Reading a minibinder's interface with a HicB antitoxin

The surface covered by this binder runs from a set of strands onto neighbouring helices and is rich in acidic side chains. It belongs to the target, a HicB family antitoxin from Lactobacillaceae, and the 80-residue binder meets it with its second and fourth helices. All structures and binding effects here are computed, not measured.

Target sequence: MKKKFQNVVDAYPVIISYDSNETEYPYFAHIVDLDSDTTGQSLEDVIKMARCAIGDEIIARQDEGLDVPKASRNVQADSKDDIVTYIDINVNKYRATIDNRTVKKTVTIPSYLNELGQEKGINFSEALTNTLREKLNI

Starting binder: SLREILEELLNSKDISKSMRRLVRSMLRYIDRFERYGGGDSEREEKLASILRNGVSVSQIFEVHRIMREDLRIFARRRRR

The predicted pose of the binder on its target:
């Protein structure tokens, strides 16, 4: 039985802290509403890791039939040195980026392109995939 | 076991508040894997072995990263 989940498009508050005693992964992110945590090597890295953690947790909760809370507002940090930021997520888009399944598509192309492409040893699937990534800006 | 190692670390006085939160999230990943009925004792033993030779911050991050990847794989399989 296929499950269809309502999309979640929101911006979740994240408290980012810095541990000066840690040299490799000094940034920590706490995702308040989902009680999830991650780390990063830089501020940019931890923001990227936090977006992934938000997506992973929401997907897991949806798959388990658990509640996915709406993002809180007016969140306060524990320390004046911490950063409170809001990190966007579109869960259906995130699901698509982590789906590594392939599908077959039947396409029609001009015969001369088929013949020349085969002669040159072009991987048609790879070429199509690359073009689609470009057009989707991903 | 991986759970026992992480629970011991959680009770340590020497870890930061942020590391404590990270370890708690790793324990929740274990709970989630068990609920999925897909516990992989070989995978969990491999992760535990990383931590048995010493618990460093970088080893904890490596295990955390692997567990999140495993969670993504489980999510994909359960959507069938």
């Amino acid at each position: 039985m296929k499950k269809k989940f309502q999309n979640v498009v929101d911006a979740y508050p994240v408290i980012i802290s810095y541990d000066s005693n840690e040299t490799e992964y000094p940034y920590f992110a706490h995702i308040v509403d989902l009680d999830s945590d991650t780390t990063g090597q830089s501020l940019e890295d931890v923001i990227k890791m936090a977006r992934c953690a938000i997506g992973d947790e929401i997907i897991a909760r949806q798959d388990e039939g658990l509640d996915v809370p709406k993002a809180s507002r007016n969140v306060q940090a524990d320390s004046k040195d911490d950063i409170v930021t809001y990190i966007d997520i579109n869960v259906n888009k995130y699901r698509a980026t982590i789906d590594n399944r392939t599908v077959k598509k039947t396409v029609t192309i001009p015969s001369y392109l088929n013949e020349l492409g085969q002669e040159k040893g072009i991987n048609f699937s790879e070429a199509l995939t690359n073009t689609l990534r470009e057009k989707l800006n991903i | 076991s991986l759970r026992e190692i992480l629970e011991e670390l959680l009770n340590s006085k020497d870890i930061s508040k942020s590391m404590r939160r990270l370890v708690r999230s790793m324990l929740r990943y274990i709970d989630r894997f068990e609920r999925y009925g897909g516990g992989d004792s070989e995978r969990e033993e491999k992760l535990a072995s990383i931590l048995r030779n010493g618990v460093s911050v970088s080893q904890i991050f490596e295990v955390h990263r692997i567990m999140r990847e495993d969670l993504r794989i489980f999510a994909r399989r359960r959507r069938r």

Each round makes mutations in the binder and compares the result with the incumbent, the best design so far.

Do R28H and R32Y leave predicted binding increased, decreased or unchanged? Greatly decreased. The binder's Arg28 forms a salt bridge with target Asp35, and its Arg32 pairs with target Glu57 and Glu64. The variant has no reliable docked position. Losing positive charge is a plausible cause, though the two mutations cannot be separated.

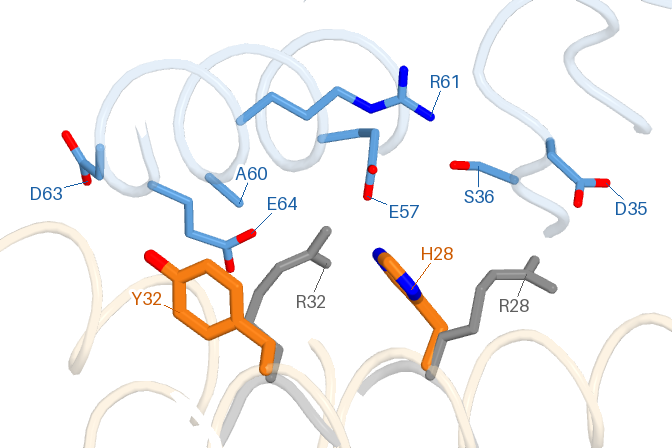
R28H and R32Y near target Asp35, Glu57 and Glu64, overlaid on the earlier pose, with old side chains gray, new ones orange and target residues blue. Dashes in these pictures mark polar contacts in a single prediction; the description keeps to bonds found in a majority of the models.

Is S18L expected to enhance or reduce affinity? It is expected to reduce it sharply. Binder Ser18 hydrogen-bonds to target Ser17 and rests against target Phe28. With leucine, which is bulkier and may not fit, the binder cannot be placed with confidence.

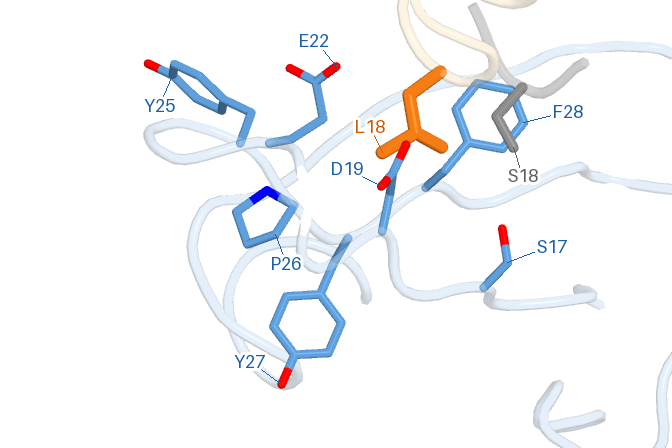
S18L beside target Ser17 and Phe28.

What does A75L do to predicted binding? It strengthens it greatly. Binder Ala75 only grazes target Asp63, whereas leucine lies against target Ala60 and Glu64. Binder Arg35 loses its salt bridge to that glutamate, but the added nonpolar contact apparently outweighs this. The variant becomes the incumbent.

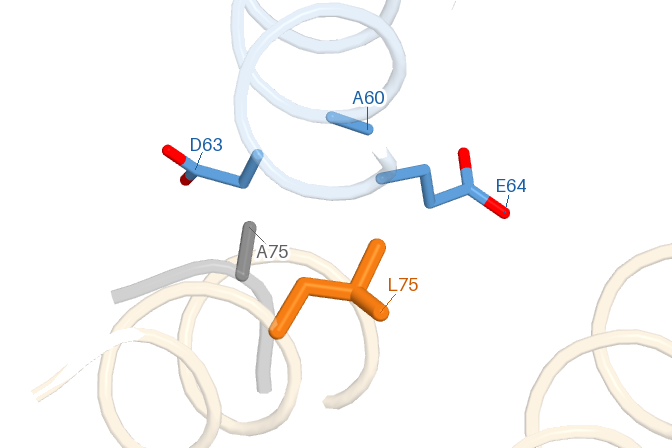
A75L with target Ala60, Asp63 and Glu64, the old binder overlaid on the new pose.

Does predicted binding rise, fall or hold with K17R and R32M? It falls steeply. Binder Lys17 pairs with target Asp78, and arginine keeps that charge. Methionine, however, cannot replace the salt bridges from binder Arg32 to target Glu57 and Glu64. That makes it the likelier reason no convincing complex forms, though neither mutation is tested alone.

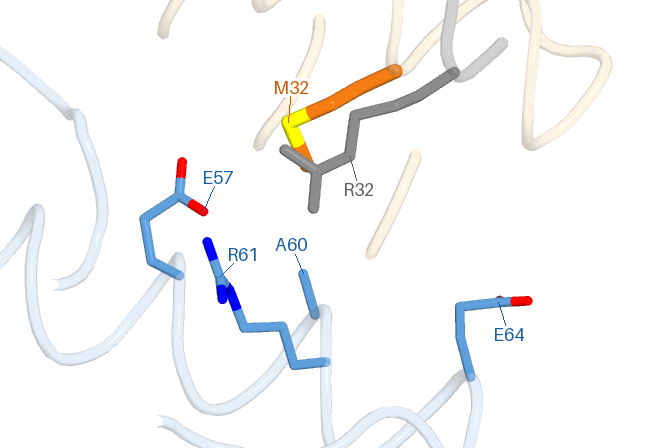
R32M near target Glu57, Ala60, Arg61 and Glu64.

Should R21Y be expected to raise or lower affinity? To lower it greatly. Binder Arg21 lies along target His30 and Asp37, and with tyrosine the docking becomes uncertain. A rigid, neutral ring probably suits this acidic neighbourhood less than a flexible, positive chain.

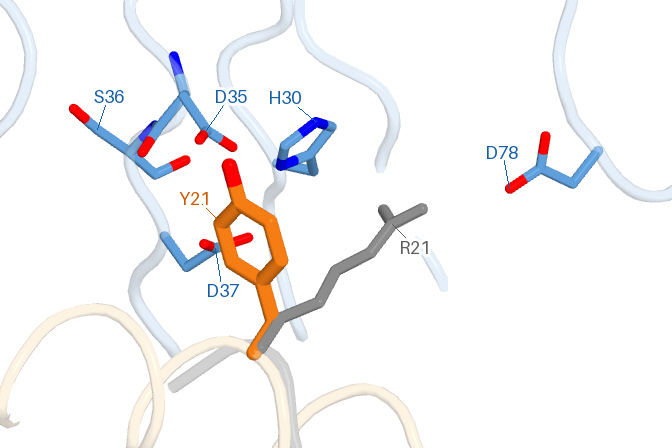
R21Y near target His30, Asp37 and Asp78, overlaid on the earlier pose.

How do K17R and L22F affect modelled binding? They weaken it severely. In the incumbent, Lys17 pairs with target Asp78 and Leu22 sits against target Asp37, but the variant finds no dependable pose. Phenylalanine may crowd the strand, although K17R, now in a second large loss, could also be responsible.

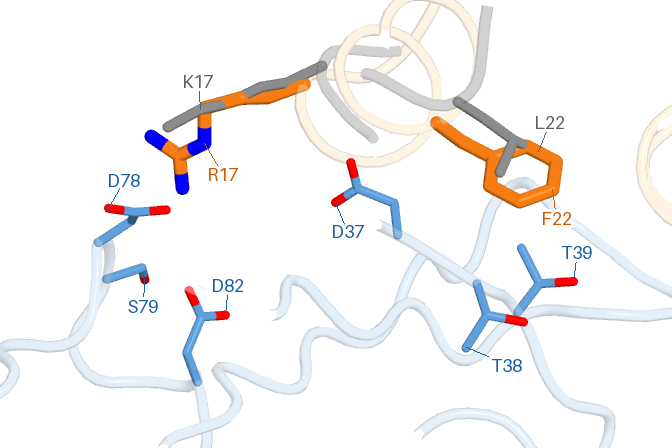
K17R and L22F near target Asp37, Thr39 and Asp78.

With F61V and L75H, is predicted binding higher, lower or the same? Lower. Like the phenylalanine before it, binder Val61 touches target Tyr25 and Thr39. Binder His75 keeps leucine's contacts with target Ala60 and Glu64 and adds a hydrogen bond to the latter. These contacts do not explain the loss, though both replacements offer less hydrophobic surface.

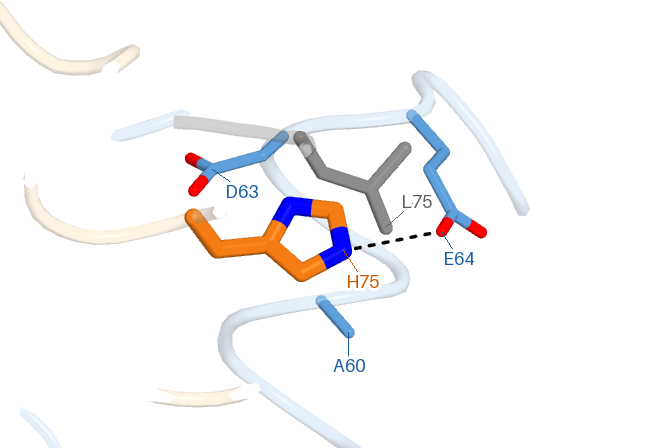
L75H with target Ala60, Asp63 and Glu64.

Are S16Y, L22N and R68I expected to enhance or reduce affinity? They are expected to reduce it greatly. The binder docks differently, and its Ile68 touches target Thr38 where arginine met target Ala53 and paired with Asp56. Binder Asn22 gives up leucine's contact with target Asp37, while binder Tyr16 finds no lasting partner. The lost salt bridge is one suspect among several.

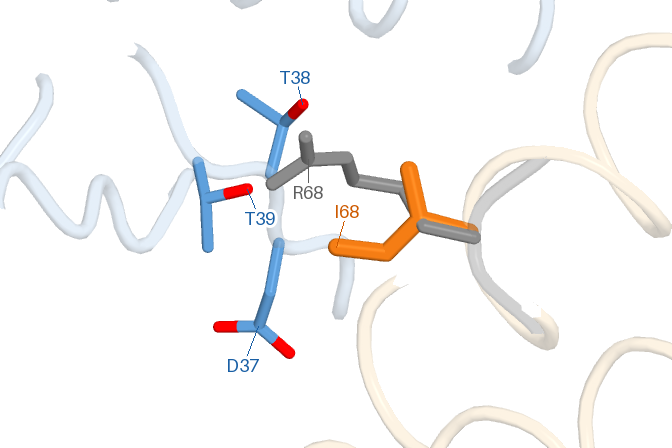
R68I near target Asp37, Thr38 and Thr39, the old binder overlaid on the new pose.

What do S18P, S25N and R80Q do to predicted binding? They strengthen it. Binder Ser25 scarcely reaches target Asp37, but the longer asparagine hydrogen-bonds to it and to the backbone at target Asp35 and Asp37. Binder Pro18 gives up the bond to target Ser17 yet stays against Phe28, and binder Gln80 removes a positive charge near target Lys2 and Arg101. Any of these may help, and all three enter the new incumbent.

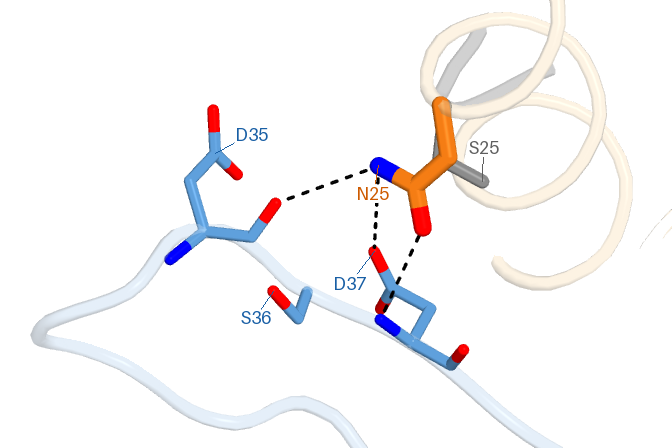
S25N beside target Asp35, Ser36 and Asp37.

Do R28S, H64F and L75A increase predicted binding, decrease it or leave it alone? They decrease it greatly. The binder loses the arginine that pairs with target Asp35 and the leucine that covers target Ala60, while its His64, only lightly touching target Asp37, becomes nonpolar. No trustworthy pose remains. Reversing the earlier gain at position 75 probably contributes.

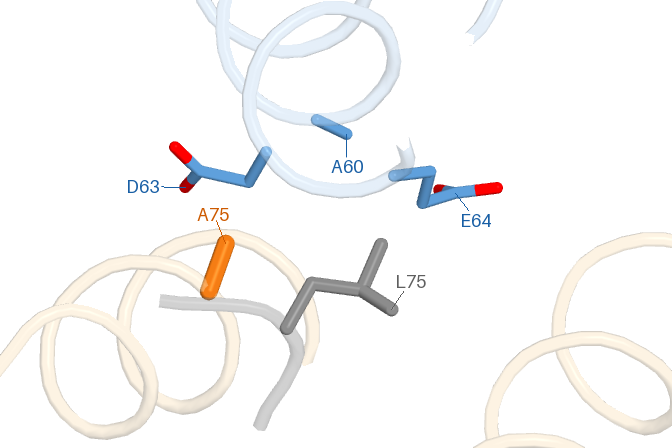
L75A with target Ala60, Asp63 and Glu64.

Is R32H likely to be affinity-enhancing or affinity-reducing? It is predicted to be strongly reducing, and the complex can no longer be modelled confidently. Histidine is short and mostly neutral, a poor substitute for an arginine spanning target Glu57 and Glu64. This round isolates binder position 32 and suggests that the earlier tyrosine and methionine also suffer from lacking that charge.

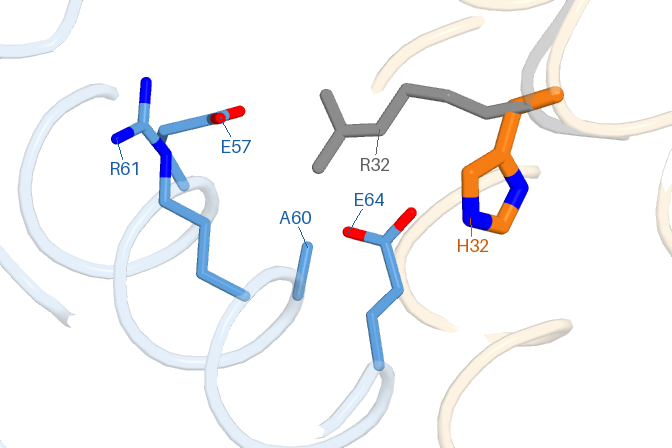
R32H near target Glu57 and Glu64, overlaid on the earlier pose.

What happens to computed binding with L75N and R76V? It weakens greatly. Binder Asn75 hydrogen-bonds to target Glu64 but leaves Ala60, which leucine covers. Binder Val76 removes a positive charge near target Arg95 and makes no lasting contact. Elsewhere, binder Tyr36 loses its hydrogen bond to target Glu64. A polar bond at position 75 seems a poor trade for nonpolar contact, though the mutations act together.

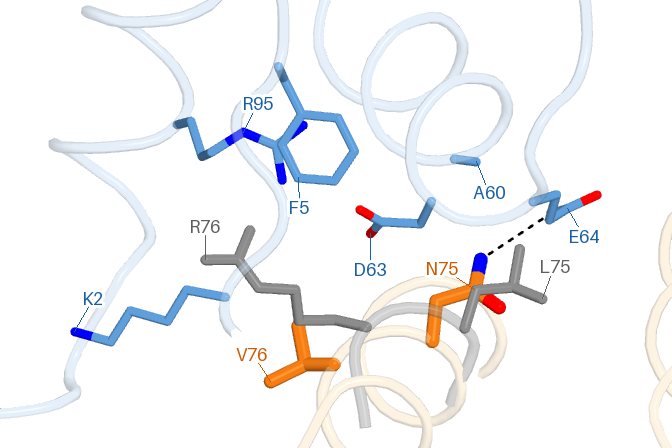
L75N and R76V near target Ala60, Glu64 and Arg95.

Is predicted binding increased, decreased or unchanged by M19L, V57A and L75F? Greatly decreased. Binder Leu19 keeps methionine's contact with target Phe28, but binder Ala57 retreats from that ring and only brushes target Glu22. Binder Phe75 touches target Glu64 without covering Ala60. Either loss of close contact could matter.

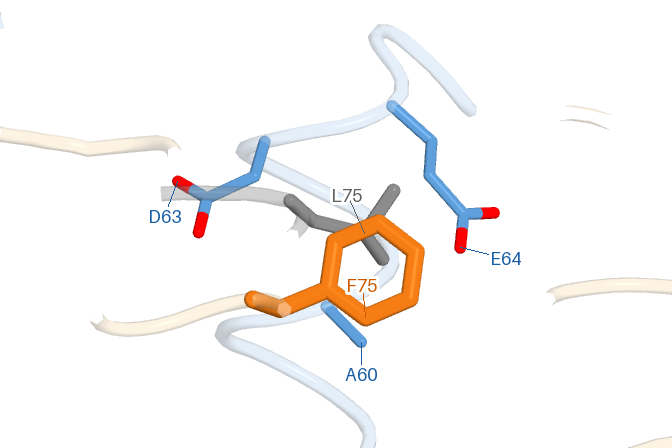
L75F with target Ala60, Asp63 and Glu64.

Are F61M and R79Q expected to raise or lower affinity? They are expected to raise it. The pose shifts, and flexible binder Met61 keeps target Tyr25 and Thr39 while trading Thr38 for Glu22 and Phe28. Binder Gln79 gives up arginine's salt bridge to target Asp63, instead hydrogen-bonding to target Arg95 and resting on Ile98. Binder Arg24 also gains a salt bridge to target Asp35. The credit cannot be divided, and both mutations pass into the new incumbent.

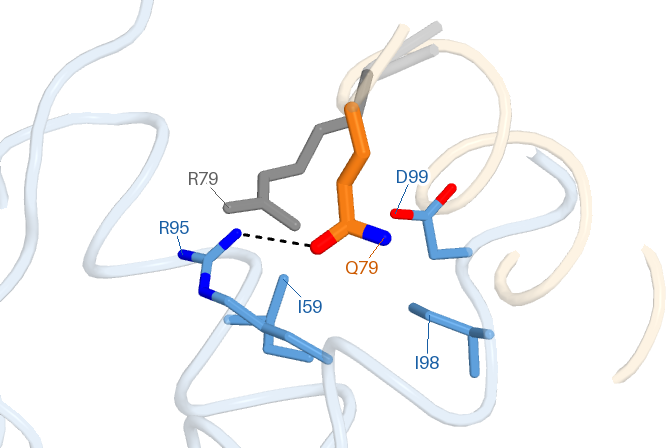
R79Q near target Arg95 and Ile98, the old binder overlaid on the new pose.

What do M61Y and E62R do to modelled binding? They weaken it greatly. Binder Tyr61 loses methionine's contact with target Phe28. Binder Arg62, replacing a glutamate with no steady partner, pairs with target Glu24, but the bridge from binder Arg24 to target Asp35 disappears. An added salt bridge evidently need not improve the whole interface.

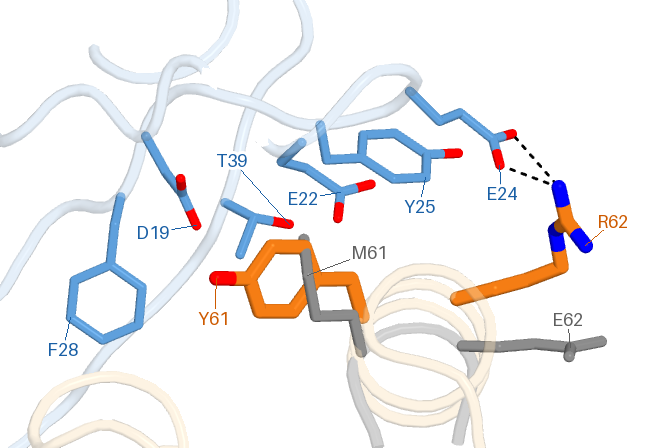
M61Y and E62R near target Glu24, Tyr25 and Phe28.

Does E44A move predicted binding up, down or not at all? Down. Position 44 is in the binder's third helix, and neither side chain there holds a contact with the target. Small shifts occur elsewhere, such as binder Asn25 leaving target Ser36, but they offer no clear explanation.

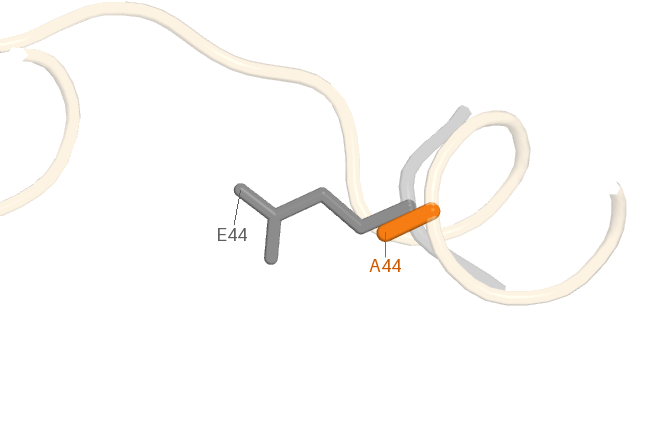
E44A, with no target residue close enough to draw.

Should Y36W and R76A enhance or reduce affinity? They are expected to do neither. Binder Trp36 keeps tyrosine's contact with target Glu64, adds a hydrogen bond to it and reaches target Ala60, but binder Arg32 loses its bridge to that glutamate. Binder Ala76 loosens arginine's contact with target Asn100. Gains and losses may cancel, and the incumbent stays.

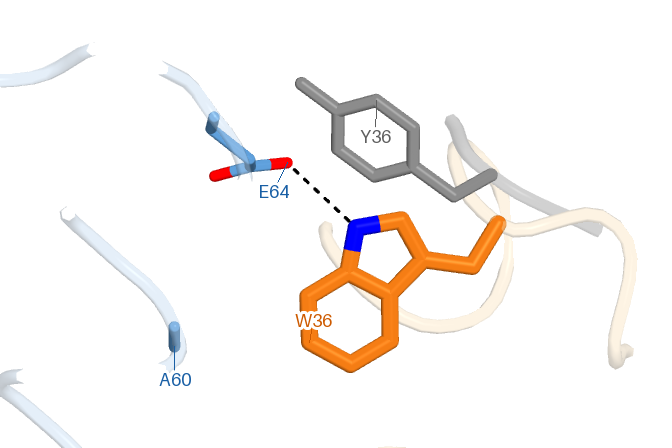
Y36W beside target Ala60 and Glu64.

How do M61R and R78K change predicted binding? They weaken it. Binder Arg61 pairs with target Asp19 but gives up methionine's close fit against target Tyr25 and Thr39. Binder Lys78 swaps a hydrogen bond to the backbone of target Asp63 for a salt bridge with its side chain. The new charge pairs apparently fail to make up for the lost contacts.

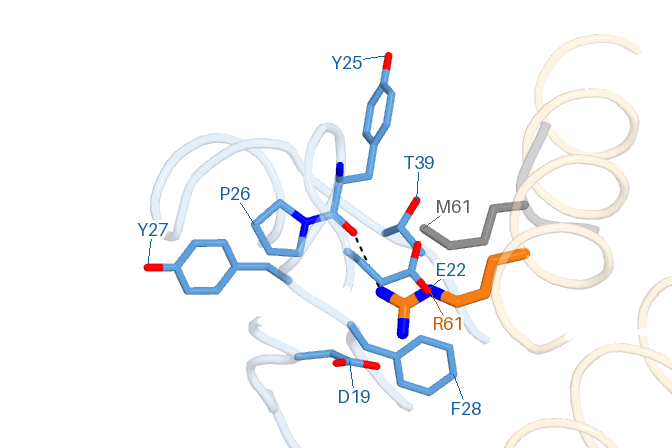
M61R near target Asp19, Tyr25, Phe28 and Thr39.

Is predicted binding increased, decreased or unchanged by L75K? Greatly decreased. In the incumbent, Leu75 nestles against target Asp56, Ile59 and Ala60, and with lysine no credible pose emerges. Despite the nearby acids, this spot seems to favor a hydrophobic side chain.

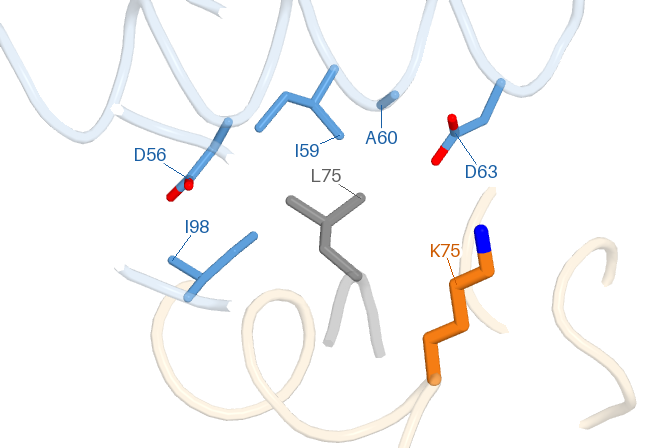
L75K near target Asp56, Ile59 and Ala60, overlaid on the earlier pose.

The best design overall carries S18P, S25N, F61M, A75L, R79Q and R80Q. It is predicted to bind far better than the start, with a confidently modelled interface.

Final binder: SLREILEELLNSKDISKPMRRLVRNMLRYIDRFERYGGGDSEREEKLASILRNGVSVSQIMEVHRIMREDLRIFLRRRQQ

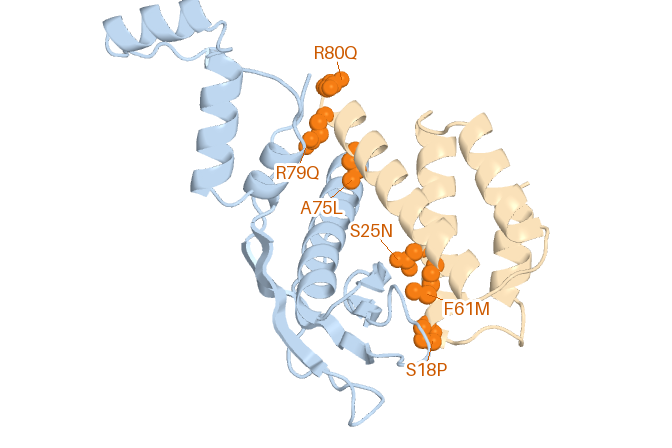
The final complex, with the target pale blue, the binder pale orange and side chains that differ from the start as orange spheres.

The predictions favor a binder that answers the target's acids with well-placed arginines. The clearest case is binder Arg32, facing target Glu57 and Glu64, followed by Arg21 along target His30 and Asp37. Binder Arg28 at target Asp35 and Arg68 at target Asp56 also look worth keeping, though they change only alongside other mutations.

Among these charges, the predictions favor leucine at binder position 75, against target Ile59 and Ala60. With less certainty, they favor flexible methionine at 61, against target Tyr25 and Phe28, and a compact residue at 18. Neutral amides appear to suit binder position 25, beside the target's strand backbone, and position 79, beside target Arg95. The changes to avoid are removing the key arginines, putting leucine at 18, placing a charge at 75 and giving up a close nonpolar fit merely to gain a polar contact.